The nanobody covered a surface of a MaoC-like domain-containing protein from Alphaproteobacteria made up of an exposed strand, neighboring helices and proline-rich loops. All structures were modelled, and effects on binding were computed rather than measured.

Target sequence: MTAKPATDVWTFADFHPGHSFGEMSITLDPDRLAKWDAIYGGGSKSDDTSRPLPRGLLVTCMMEAYLGLIQPRPPGNIHAGQSLNFGTGHVRLGDTVTLKATCRDKTERKGRGWVTFALTVTRGAETLLSGDVRSIWAK

Starting nanobody: EVQLVESGGGLVQAGGSLRLFCAASGFTFSDYDMAWLRQAPGKRREWVALILTSGSTAYADSVKDRFTISRDNAKNTVSLQMNSLKPEDTAIYFCARLGDDYLDLWGQGTQVTVSS

Structure prediction before any mutation:
Amino acid sequence: MTAKPATDVWTFADFHPGHSFGEMSITLDPDRLAKWDAIYGGGSKSDDTSRPLPRGLLVTCMMEAYLGLIQPRPPGNIHAGQSLNFGTGHVRLGDTVTLKATCRDKTERKGRGWVTFALTVTRGAETLLSGDVRSIWAK
Amino acid sequence: EVQLVESGGGLVQAGGSLRLFCAASGFTFSDYDMAWLRQAPGKRREWVALILTSGSTAYADSVKDRFTISRDNAKNTVSLQMNSLKPEDTAIYFCARLGDDYLDLWGQGTQVTVSS
């Protein structure tokens, strides 16, 4: 019986600055808000579509895109930090946001592969959040 | 037994359509994000589409607007509708489950061949 072939995973060497990992669309529906409120104790009525949603929802969307768009990955990567720059706009129930991820930069430092991924959260032409996610890549 | 089984692959002319199916068993399907990936001959395996437990979807740039991922939690299935197929879409297509950080369960794949 032959050994199972190795899955081609992103390695540090594979990343190139400027590479696009694709995009993800997320609709901010009542179920997503309900899950947020169950964790953080929000007090608003679930049917108030005029109320701005917590900006933390955008960060959860960004992290979902970081996880989902940058695949396949090896186990053992380290999330070493992030930087966030919010736009002025707010989101409401029913909004659809677009998440894009690119490789911003990579550097080798003391035998570790540091990769920075640029994530943007937009609604149409409006940027709602620009973030960097910094990872130490396992391979 | 925990497994993913793909079906629906075949030979199709360029411009044609195919629908792939992935049947999941042995785990709580509705708790997991699911993905389709593909591997063309001589190339690395690349992701194609992702569907979250919420139903939100993501697509690689190369298939956006041509492919549609969907899930049916009642039937424990993920589907990939592939329209406007091109010869460069020729590949083995894999269904995969997204664990905490990485894809931790894979099907054995189904061949899609697009002739010019």

Residues were numbered sequentially along each chain, not by an antibody scheme. In the starting model, the binder's CDR2 lay against target Met24 and Glu64, and CDR3 against the loop from Gln71 to Pro75. Framework residues Arg44 and Lys64 formed salt bridges with target Asp14 and Glu23, respectively. All mutations were in the binder.

The first mutant was M34I/L52T. Met34 in CDR1 had made no persistent target contact, while Leu52 in CDR2 had packed against target Glu64. Predicted affinity was much higher, and the mutant became the current lead. Ile34 remained off the interface, and Thr52 only grazed target Met24 and Glu64. In the framework, Trp47 gained packing against target Gln71, while Arg44 lost it against Trp10. A smaller, polar side chain may have suited the nearby carboxylate better than leucine, although the two mutations were not separated.

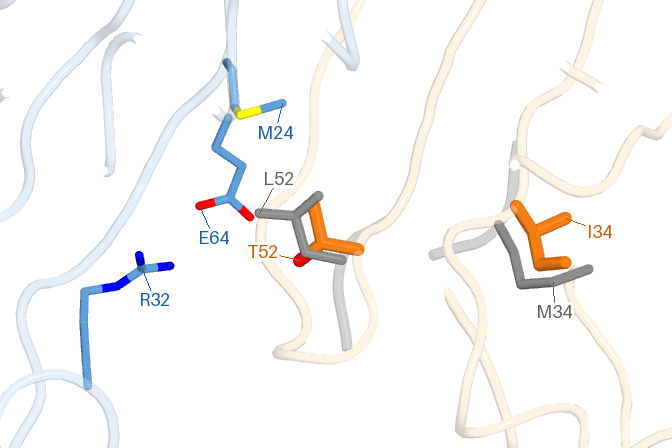
L52T and M34I with target Met24, Arg32 and Glu64, showing old side chains in gray, new ones in orange and target residues in blue. The close-ups each come from a single predicted structure, whose polar contacts are dashed; the text counts only contacts that most of the models share.

S54G/Y102K altered Ser54 in CDR2, which had brushed target Arg32, and Tyr102 in CDR3, which had rested on Arg73, Pro74 and Pro75. It was predicted to bind far more weakly than the current lead. Gly54 made no lasting contact, Lys102 only skimmed the loop, and binder Trp47 lost its packing on Gln71. Aromatic rings stack well on prolines, so losing the tyrosine ring may have contributed.

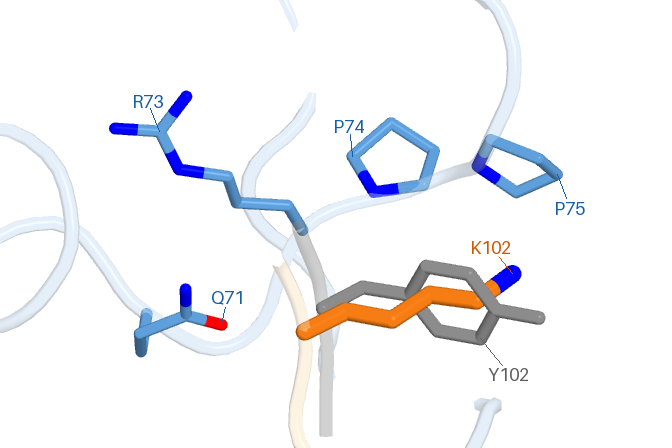
Y102K beside target Gln71, Arg73, Pro74 and Pro75.

In L50I/S54N, both changes fell in CDR2, where Leu50 had packed on target Gly68 and Ser54 had lain at the edge of Arg32. The calculation strongly disfavored the pair and gave no reliable binding geometry. Glycine leaves a helix backbone exposed to close packing, and isoleucine, which branches nearer its own backbone, may have fitted there less well than leucine.

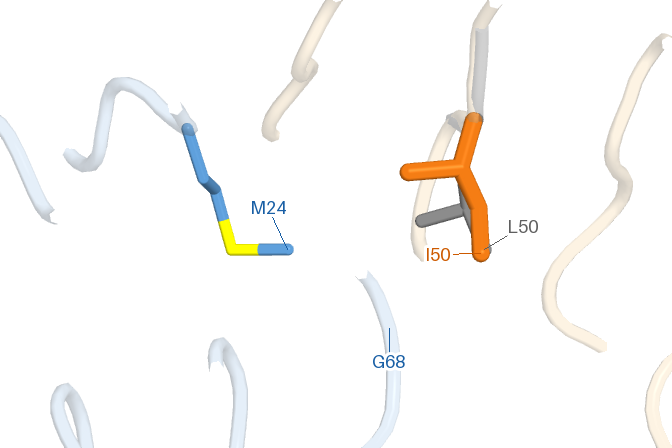
L50I, superimposed on the earlier pose, with target Met24 and Gly68.

L50I/L105P combined the same replacement over target Gly68 with proline at Leu105, a CDR3 residue with no regular target contact. This mutant was expected to be a much weaker binder, and its position on the target was uncertain. The shared L50I was a plausible cause, though proline could also have distorted the base of CDR3.

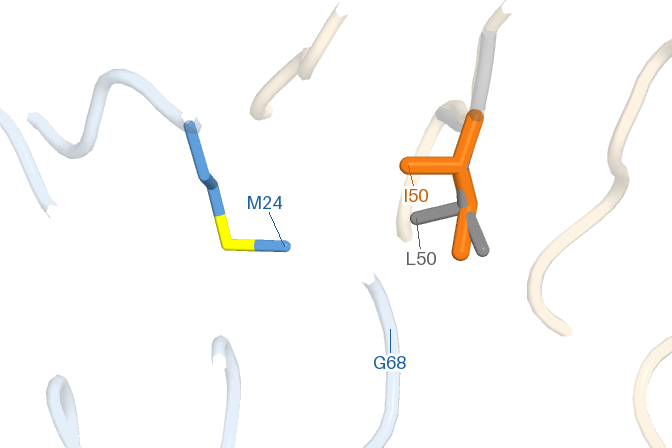
L50I from this mutant, overlaid on the earlier pose near target Met24 and Gly68.

S56N/Y102G replaced Ser56 in CDR2, which had packed against target Ile26, and Tyr102, which had covered Arg73 to Pro75. Predicted affinity fell sharply, and no dependable complex emerged. Glycine would have removed the ring and loosened CDR3, while asparagine may have crowded the space beside Ile26.

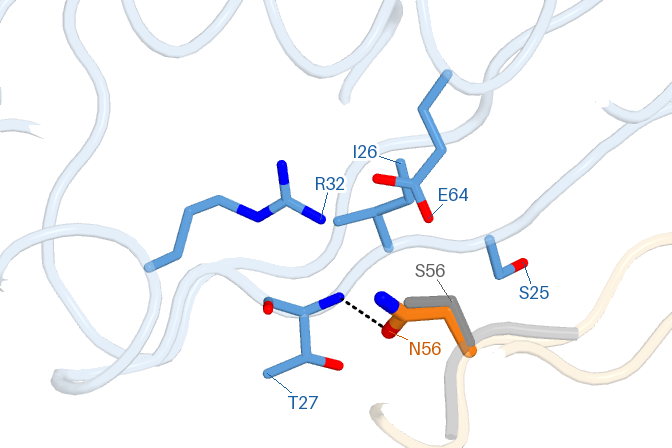
S56N among target Ser25, Ile26, Thr27, Arg32 and Glu64.

L50V/Y59L changed the leucine over target Gly68 and Tyr59 in CDR2, whose backbone had hydrogen-bonded to that of target Glu23. The mutations were predicted to weaken binding greatly. The binder shifted: Val50 had no stable contact, and Leu59 bonded to the backbone of Ser25 instead. Framework contacts rearranged, with Leu37 leaving target Pro72 and Trp47 exchanging Gln71 for Met24. Valine may have been too short to hold the helix, allowing the strand pairing to slip.

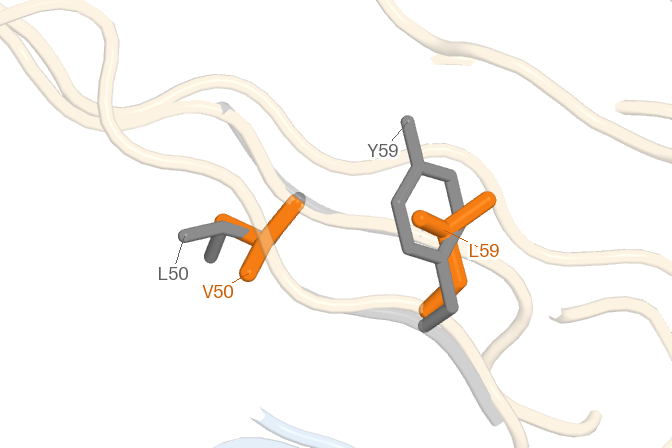
Y59L and L50V, with the old binder overlaid on the new pose and no target residue near enough to be drawn.

In T52V/L98W, the original residues were Thr52, lightly touching target Met24 and Glu64, and Leu98 in CDR3, packed on target Leu67. The mutant was heavily disfavored by the calculation and could not be placed with confidence. Tryptophan may have been too bulky beside Leu67, and valine removed a hydroxyl near Glu64.

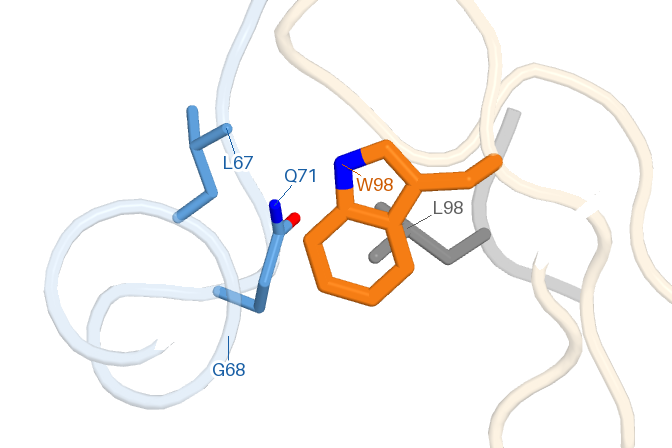
L98W next to target Leu67, Gly68 and Gln71.

S56T/L105V added a methyl group to the serine against target Ile26 and shortened Leu105, which had no consistent contact. Much weaker binding was predicted. Thr56 no longer packed on Ile26 and made only glancing contact with Arg32 and Glu64, while Val105 stayed off the target. As with asparagine, this suggested little room at position 56, although an indirect effect of Val105 remained possible.

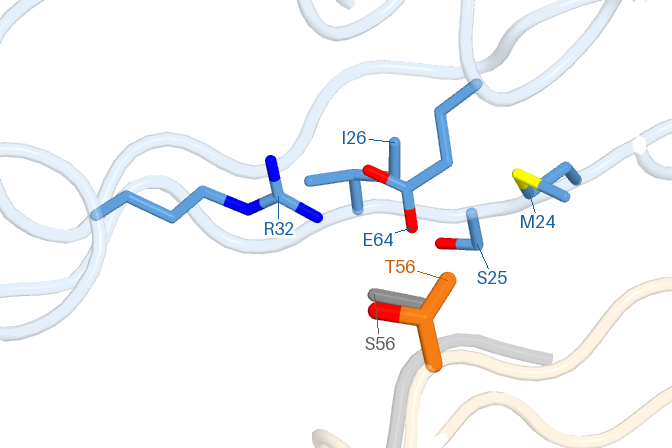
S56T with target Met24, Ser25, Ile26, Arg32 and Glu64.

A58N/Y102K replaced Ala58 in CDR2, which had sat on target Met24, together with the tyrosine on the proline-rich loop. Predicted affinity was far below that of the current lead, and the binding mode was unresolved. A larger, polar amide probably matched the methionine poorly, and the loss of the ring may have added to the cost.

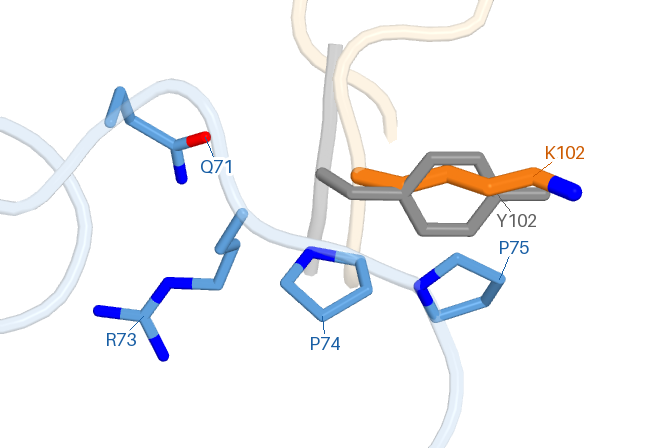
Y102K, placed on the earlier pose, with target Gln71, Arg73, Pro74 and Pro75.

S54M/L98K lengthened Ser54, which had scarcely reached target Arg32, and put a charge at Leu98, which had packed on Leu67. This mutant was predicted to bind more tightly and became the current lead, retaining M34I/L52T. Met54 packed against target Asp31, Arg32 and Lys35, and nearby binder Ser56 gained a hydrogen bond to Arg32. Lys98 kept the Leu67 contact, presumably through its hydrocarbon stem. Methionine probably reached the aliphatic parts of these charged helix residues better than glycine, serine or asparagine could, but neither mutation was tested alone.

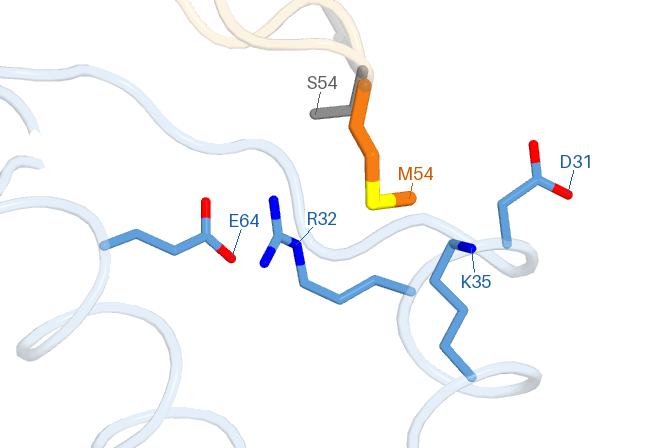
S54M with target Asp31, Arg32, Lys35 and Glu64.

T57Y/K98W introduced aromatic rings at Thr57 in CDR2, whose backbone had paired with target Ser25, and at Lys98, which had lain on Leu67. It was expected to be a far weaker binder and yielded no trustworthy pose. Both mutants carrying Trp98 had this result, consistent with a site too confined for an indole, although Tyr57 could also have disturbed the strand pairing.

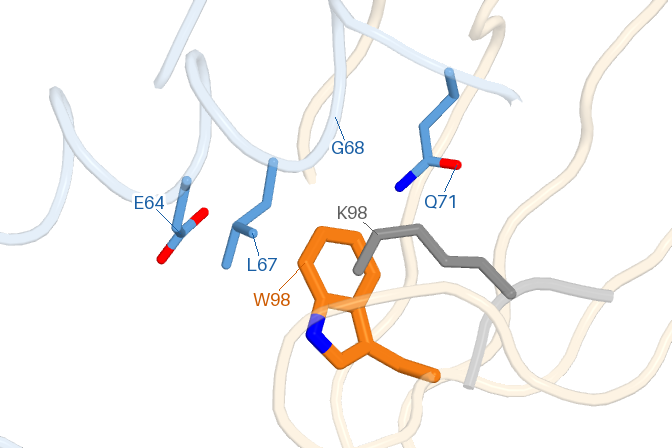
K98W among target Glu64, Leu67, Gly68 and Gln71.

K98N/L103M changed the CDR3 residues that had packed on target Leu67 (Lys98) and on Gln71 and Pro72 (Leu103). The pair was predicted to weaken binding substantially. Met103 preserved the leucine's contacts, whereas Asn98 only brushed Leu67 and Gln71. Asparagine probably lacked the nonpolar reach shared by leucine and lysine.

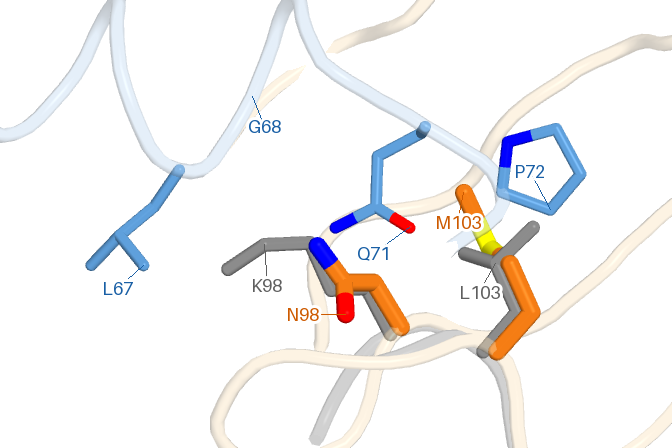
L103M and K98N with target Leu67, Gly68, Gln71 and Pro72.

S56N/A58Y enlarged Ser56, which had packed on target Ile26 and hydrogen-bonded to Arg32, and Ala58, which had contacted Met24. Predicted affinity was much lower, with no well-defined arrangement of the two proteins. These residues flanked Thr57 in the segment paired with the target strand, where added bulk may have held the backbones apart.

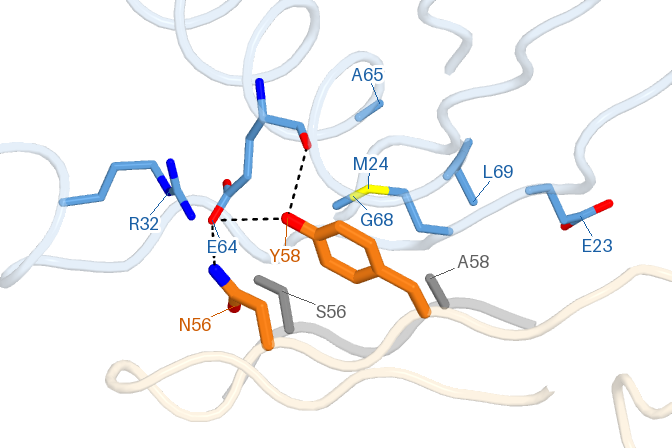
A58Y and S56N with target Glu23, Met24, Arg32, Glu64, Ala65, Gly68 and Leu69.

D100Y/Y102K altered CDR3 at Asp100, which had grazed target Leu67, and Tyr102, which in the current lead lay on Arg73 and Pro75. Predicted affinity was essentially unchanged, and the mutations were not carried forward. Tyr100 packed on Leu67, Lys102 retained only Pro75, and binder Lys98 gained packing on Gln71. The new hydrophobic contact may have offset the loss of the ring at 102. Alternatively, the partner mutations may have caused most of the decline in the earlier Y102K mutants.

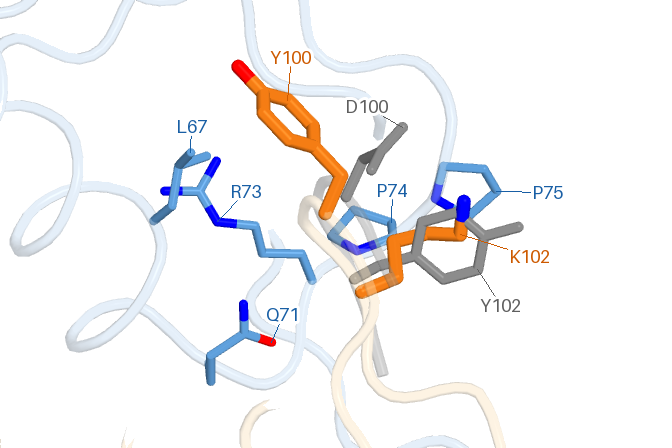
Y102K and D100Y with target Leu67, Gln71, Arg73, Pro74 and Pro75.

A58D/Y59W changed the alanine on target Met24 and the tyrosine whose backbone had bonded to Glu23. The calculation disfavored it by a wide margin and did not settle on a credible complex. Aspartate would have put a charge against methionine and near the acidic Glu23, while the role of Trp59 remained unclear.

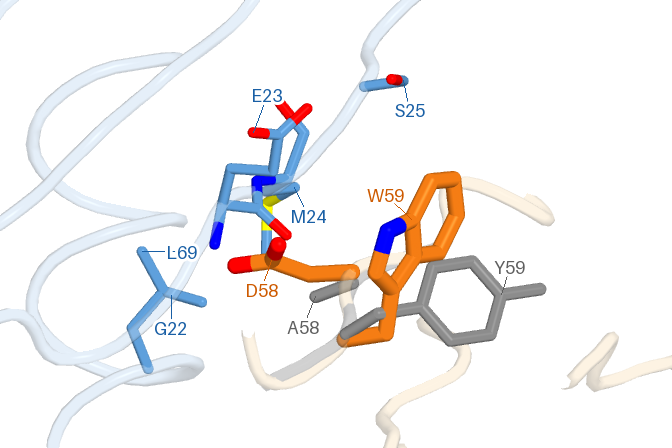
A58D and Y59W, superimposed on the earlier pose, with target Gly22, Glu23, Met24, Ser25 and Leu69.

The best design overall was M34I/L52T/S54M/L98K. It had a confidently modelled interface and was predicted to bind much more tightly than the starting nanobody.

Final nanobody: EVQLVESGGGLVQAGGSLRLFCAASGFTFSDYDIAWLRQAPGKRREWVALITTMGSTAYADSVKDRFTISRDNAKNTVSLQMNSLKPEDTAIYFCARKGDDYLDLWGQGTQVTVSS

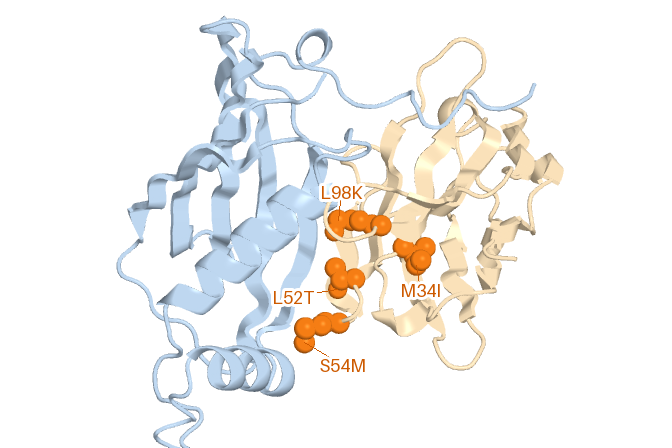
The final complex, with the target in pale blue, the binder in pale orange and side chains that differ from the start as orange spheres.

The predictions favored a binder that paired the backbones of its Thr57 and Tyr59 with target Ser25 and Glu23, with small side chains alongside: Ser56 against Ile26 and Arg32, and Ala58 against Met24. They also favored leucine at 50 over target Gly68, threonine at 52 near Glu64, and a long, flexible methionine at 54 along Asp31, Arg32 and Lys35. In CDR3, a slender side chain with nonpolar length, lysine or leucine, suited position 98 on target Leu67. Leu103 and Tyr102 covered the loop from Gln71 to Pro75, although the tyrosine was replaceable in one context. The framework supplied packing from Leu37 and Trp47 on that loop and the preceding helix, and salt bridges from Arg44 and Lys64 to target Asp14 and Glu23.

The changes to avoid, according to the calculations, were β-branched residues at 50, larger residues at 56 or 58, and tryptophan or asparagine at 98. Because every mutant carried two mutations, these preferences were inferences, best supported where different mutants agreed.